A histidine on a loop, alongside a helix and several strands, marks the site considered here on a bacterial YCII-related domain-containing protein. The binder is a nanobody, numbered sequentially along its chain. All structures and binding effects below come from computation, not experiment.

Target sequence: MSQRIAYVYFMDDKPQQIAEQIAAHIDYWKTAELSNYEGGPFSDHSGGLILFDAEDLENAQQIVEQDPFQKYQLLHCHRLKVWLPE

Starting nanobody: EVQLVESGGGLVQTGGSLRLSCTASGSISGFFVIGWYRQVPGTQYELVAGILRDGDTNYEDSVKGRFTISRDNAKNTLYLQMNSLKPEDTGMYYCAGFLLSATDGSWGQGTQVTVSS

In silico complex, binder last:
């Protein structure tokens, strides 16, 4: 049984370090082989939304922690929630 | 969809120079970063030189002072001037552009740079 996960994040003001990690960030999510994956930036380029299915919130937390943007502390803030779409 | 096509690679002796070009099918000004990437063993790709949307540049430490990135907005073209080349600069160089916090990326096909000793 899996749960629908919503991961929202906003970028810190570290443009040089972000430029260094953005290719790795994209590759991480592309190669993670997550079920029911959708991802993209907000229109103002301040951050993004990633949706995927995971076993539970703990499993989802382990997945997002490996994102280069988290590993190198390039996020201003982020939230990880189980989403119940109607 | 912006298409990127690289050119200018080749074989050069240590100490030589090459100029790489990347021609885009449309505007390159919307990317958060557009630049030159090289594949590093054990990783996917590392940024060699890039231009950020605000015009600031980013260079890998090993190429600072030797490589210069520039762009010609009228021609939608990105350049990498590679001077004082060393054998460790050998590799496949890719032009790529990325939007911030997105899975969207535009990649060229790559151009080979080989620096002989």

Initially, CDR1, CDR2 and framework residues rest on the target's helical stretch from Pro15 to Ala23, while CDR3 reaches from that helix to the target's His45 and strands. Every mutant is made from and compared with the template, the best design so far. Mutations are always in the nanobody.

What does Leu99Val + Asp104Tyr do in CDR3? It is predicted to be neutral, so the template stays. Valine lies against the target's His45 as leucine did, and position 104 only grazes the target's Ile26 with either side chain.

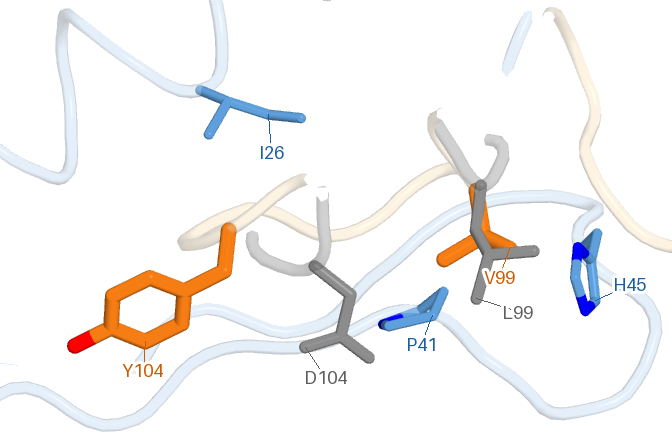
Leu99Val + Asp104Tyr near target Ile26, Pro41 and His45, with old side chains gray, new ones orange and target residues blue. Each close-up shows one of several predicted models, with close polar atoms joined by dashes; a bond that most other predictions lack is treated as absent in the text.

How does Asn58Thr + Thr103Asn fare? It brings a predicted loss. In CDR2, Asn58 hydrogen-bonds to the target's Gln16 and Glu20, whereas threonine merely touches Gln16, and neighboring Thr57 loses its backbone bond there. A new bond from Asn103 in CDR3 to the target's Gly39 backbone apparently cannot compensate.

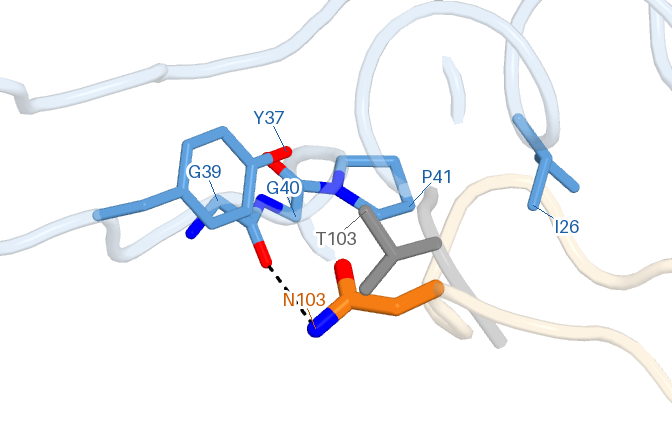
Thr103Asn with target Ile26, Tyr37 and Gly39.

What about Phe98Tyr + Asp104Asn, both in CDR3? The pair is predicted to be deleterious. Tyrosine keeps phenylalanine's contacts with the target's Ile22, Ala23 and Ile26, and position 104 remains peripheral, but Ser101 slips off the target's Tyr9. A hydroxyl may suit this nonpolar patch poorly, though the contacts give no clear explanation.

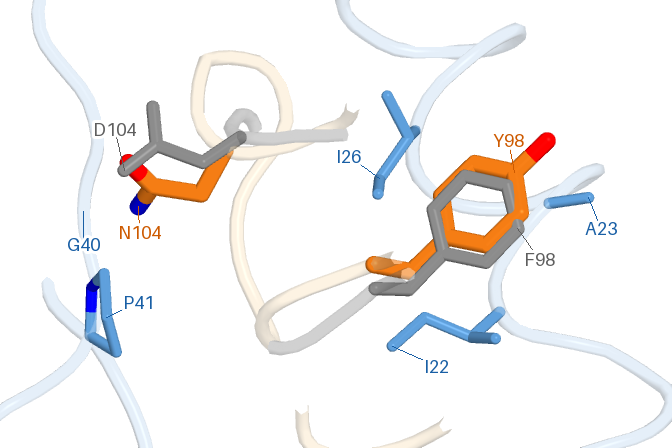
Phe98Tyr + Asp104Asn with target Ile22, Ala23 and Ile26.

What follows from Asp56Thr + Leu100His? The predicted effect is neutral, and neither mutation is kept. Thr56 in CDR2 gains a hydrogen bond to the target's Gln16, while His100 in CDR3 retains leucine's contact with target His45 but loses Met11. These changes may offset each other.

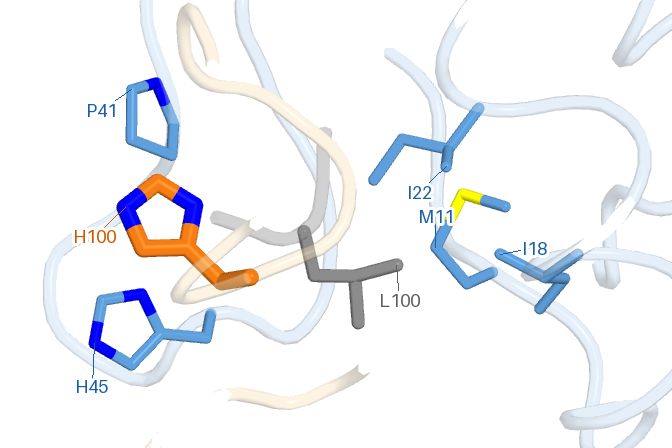
Leu100His with target Met11 and His45.

How does Asn58Thr + Ser101Lys compare? It gives a large predicted loss. Thr58 again lacks asparagine's hydrogen bonds. Ser101, in CDR3, sat against the target's Tyr9 and bonded to its Gly47 backbone; lysine lies on target Pro41 instead, probably too long for serine's niche.

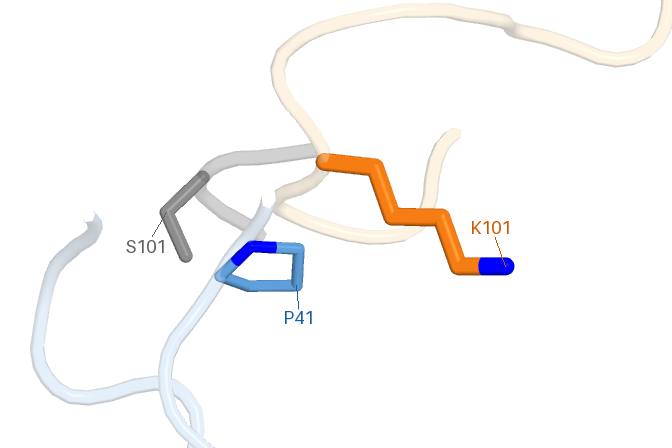
Ser101Lys near target Pro41, with the old binder laid onto the new pose.

And Phe98Leu + Ser101Lys? This mutant is predicted to be strongly deleterious. No reliable binding arrangement emerges, so its contacts cannot be read. It removes both the ring lying on the target's helix and the small serine by its strands, and either could matter.

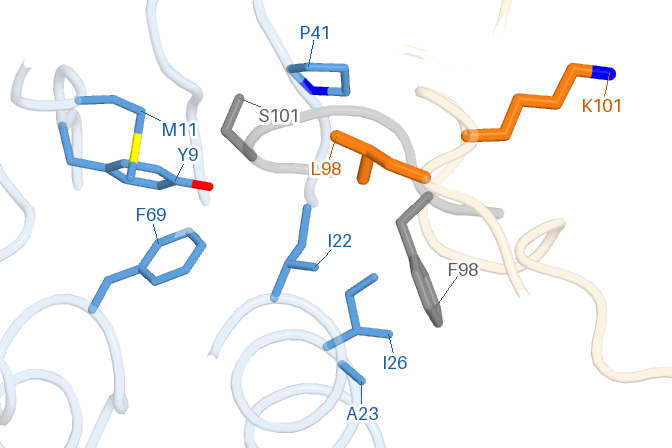
Phe98Leu + Ser101Lys laid onto the earlier pose, with target Tyr9, Ile22, Ala23 and Ile26.

What is the effect of Leu52Pro + Leu100Ile? A large loss is predicted, and the nanobody's placement becomes uncertain. Leu52 in CDR2 covered the target's Pro15, Gln16 and Ala19, and Leu100 met its Met11 and His45. Proline restricts the backbone and isoleucine branches close to it, so either might distort its loop.

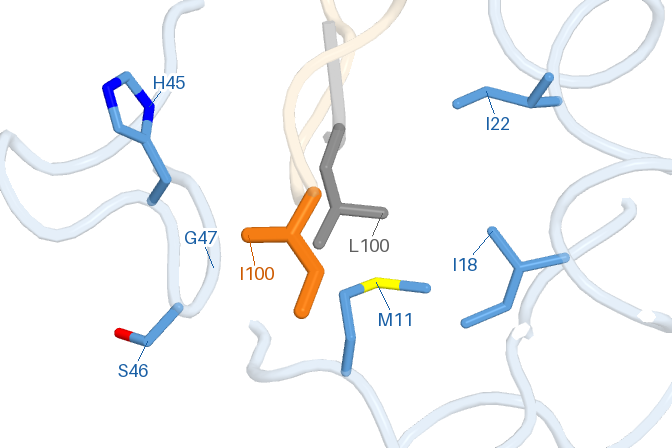
Leu100Ile with target Met11 and His45.

Where does Val33Thr + Ser101Asp lead? To a predicted loss. Thr33 in CDR1 preserves valine's contact with the target's Ala19, but Asp101 gives up target Tyr9 and Gly47 and only brushes Pro41 and His45. Asn58 also loses its bond to target Glu20. Serine's tight position may not accommodate a carboxylate, which is costly to bury.

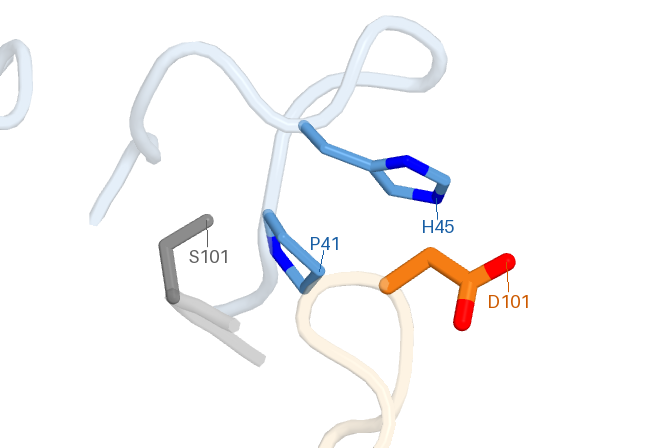
Ser101Asp near target Pro41 and His45, with the old binder laid onto the new pose.

How does CDR2 respond to Thr57Ile + Asn58Asp? The combination is predicted to be deleterious. Both positions lose their hydrogen bonds to the target's Gln16, and Asp58 places a negative charge near the target's Glu20, where repulsion is likely.

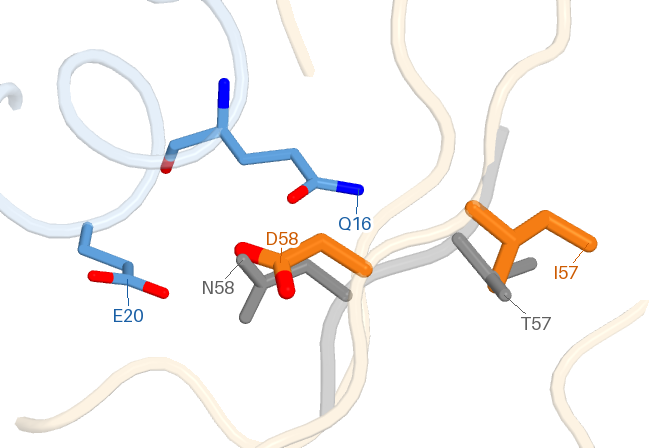
Thr57Ile + Asn58Asp with target Gln16 and Glu20.

What happens with Asn58Glu + Thr103Glu? The result is a predicted loss. Glu103 settles against the target's Tyr37, which threonine only skimmed. Glu58, however, replaces asparagine's hydrogen bonds with another like charge beside target Glu20, suggesting that acids are unsuitable here.

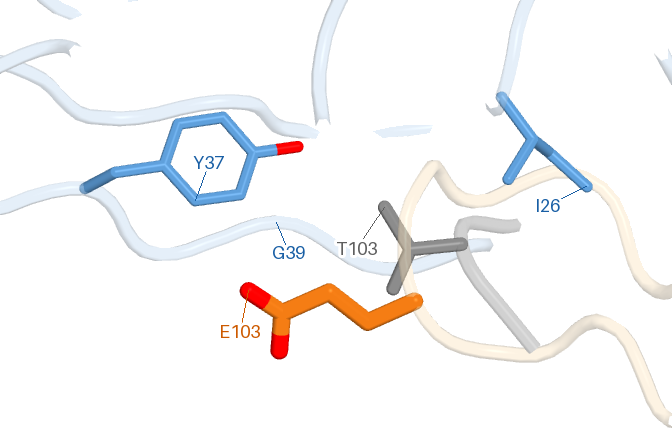
Thr103Glu with target Ile26, Tyr37 and Gly39.

What of Arg53Asn + Phe98Ile? It is predicted to be strongly deleterious, with no dependable model of the complex. Arg53 in CDR2 had only marginal contact with the target's His45, so losing Phe98's broad ring from the target's helix is the likelier cause, although this pair cannot establish that.

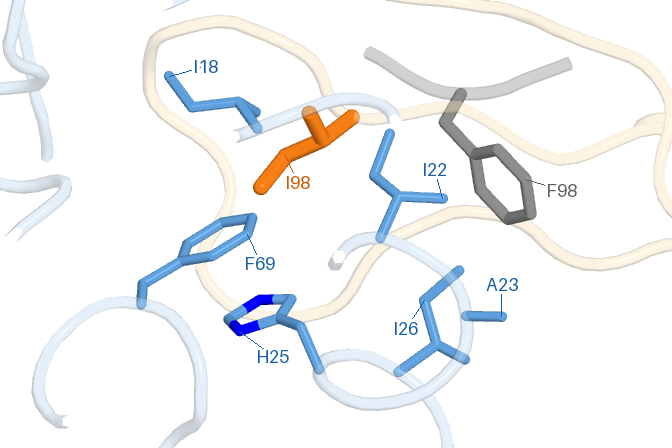
Phe98Ile with target Ile22, Ala23 and Ile26.

How does Asn58Leu + Leu99Arg perform? It is predicted to be beneficial and becomes the template. Leu58 rests on the target's Gln16 without asparagine's hydrogen bonds, so those are evidently dispensable in this setting. Arg99 lies on target Pro41, whereas leucine met His45. Arg53 now hydrogen-bonds to target His45 and the Tyr59 backbone to target Gln16, although Phe32 and Leu52 lose some helix contact. The gain may reflect this resettling, and neither mutation can be credited alone.

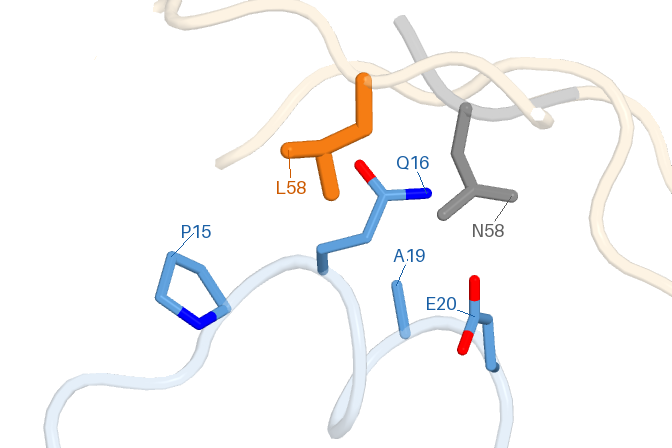
Asn58Leu with target Gln16, Ala19 and Glu20.

What does Phe98Tyr + Ser101Glu do to this template? It produces a large predicted loss and no trustworthy pose. In the template, Ser101 is closely enclosed, hydrogen-bonding to the target's Tyr9, His25 and Gly40, largely through its backbone, and touching Ile50. Glutamate probably cannot fit there, and Tyr98 may add to the cost.

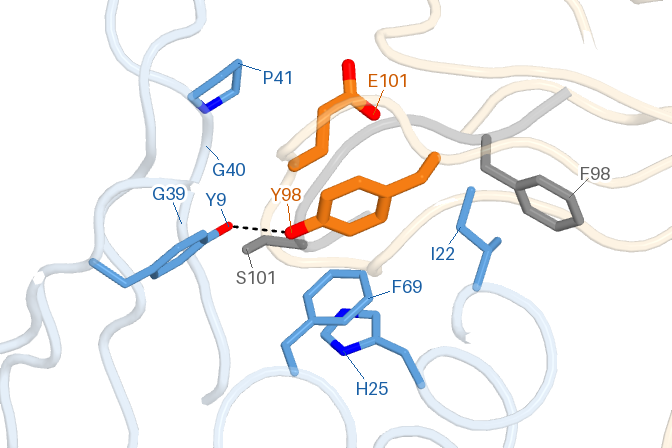
Phe98Tyr + Ser101Glu with target Tyr9, Ile22, His25 and Gly40.

How about Ser101Ile + Thr103Tyr? This pair is predicted to be strongly deleterious. Ile101 trades serine's hydrogen bonds for contact with the target's Phe69, and Leu100 loses target Gly47 and Phe69. Tyr103 gives up threonine's contact with target Tyr37 and hardly reaches Ile26. Even uncharged bulk at 101 seems to displace the loop.

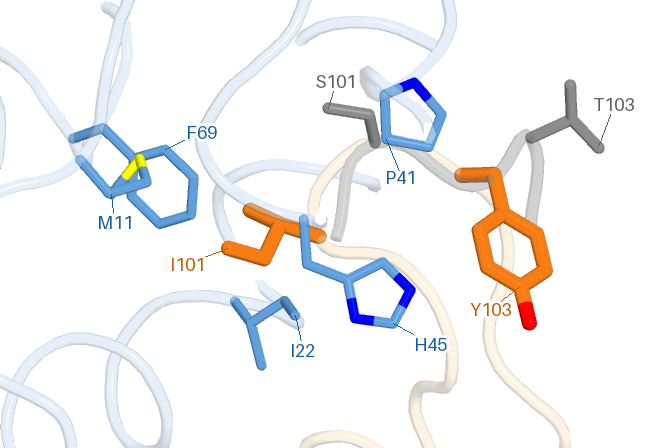
Ser101Ile + Thr103Tyr near target Ile22 and Phe69, with the old binder laid onto the new pose.

What comes of Ala102Gly + Thr103Leu in CDR3? A predicted gain, and both mutations enter the template. Gly102, like alanine, makes only glancing contacts, while position 103 extends its reach from the target's Tyr37 to Trp29 and Lys30. The backbone bonds to target Tyr9 and His25 pass from Ser101 to Leu100. Glycine's flexibility may let the loop reseat itself.

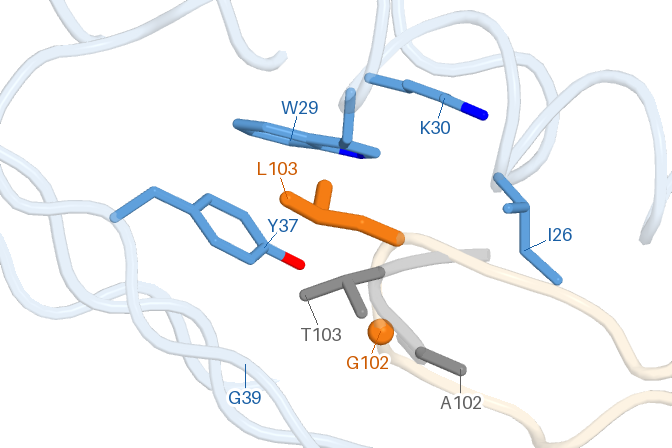
Ala102Gly + Thr103Leu with target Ile26, Trp29, Lys30, Tyr37 and Gly39.

And what does Gly30Ser + Leu103Thr do? It is predicted to be beneficial and is adopted. Ser30 in CDR1 lightly touches the target's Pro41 as well as His45, which glycine already skirted. The restored Thr103 keeps leucine's contacts with target Trp29, Lys30 and Tyr37, hinting that they depend more on loop position than on leucine. These small differences do not explain the gain.

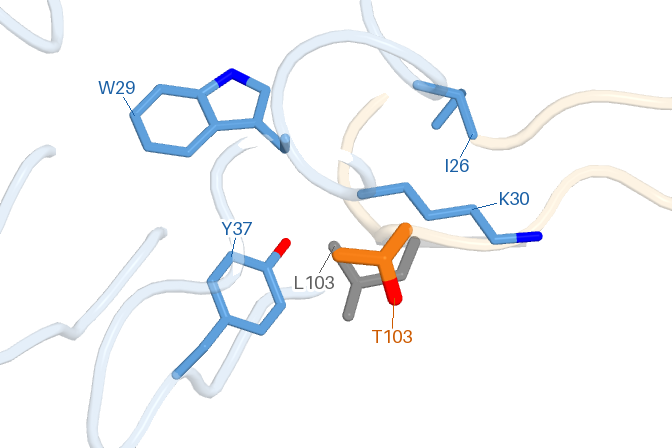
Leu103Thr with target Trp29, Lys30 and Tyr37.

This mutant is the best overall. It carries Gly30Ser + Asn58Leu + Leu99Arg + Ala102Gly, with a confidently modelled interface and a large predicted gain over the start.

Final nanobody: EVQLVESGGGLVQTGGSLRLSCTASGSISSFFVIGWYRQVPGTQYELVAGILRDGDTLYEDSVKGRFTISRDNAKNTLYLQMNSLKPEDTGMYYCAGFRLSGTDGSWGQGTQVTVSS

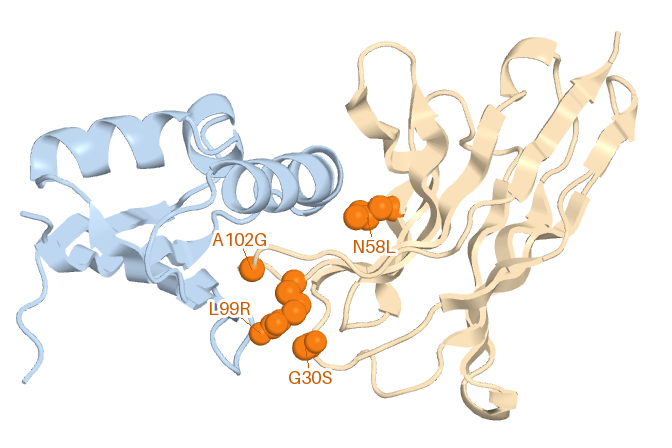
The final complex, with the target pale blue, the nanobody pale orange and side chains that differ from the start as orange spheres.

The predictions favor mostly nonpolar cover for the target's helix from Pro15 to Ala23, supplied by the nanobody's Phe32, Val33, Leu47, Leu52, Leu58, Phe98 and Trp107. Around the target's loop they favor Arg53 bonding to His45 and Arg99 lying on Pro41.

They also favor a closely fitted CDR3. Leu100 sits among target Met11, His45 and Phe69, with its backbone bonded to Tyr9 and His25. A small, polar Ser101 bonds to the target's Gly40 and Leu49 backbones, and flexible Gly102 to target Tyr37. Thr103 meets target Trp29, and Asp104 forms a salt bridge with target Lys30.

Because mutations came in pairs, the warnings are inferences: the predictions disfavor bulk or charge at 101, replacing Phe98, acids at 58 beside the target's Glu20, and possibly proline at 52 or isoleucine at 100.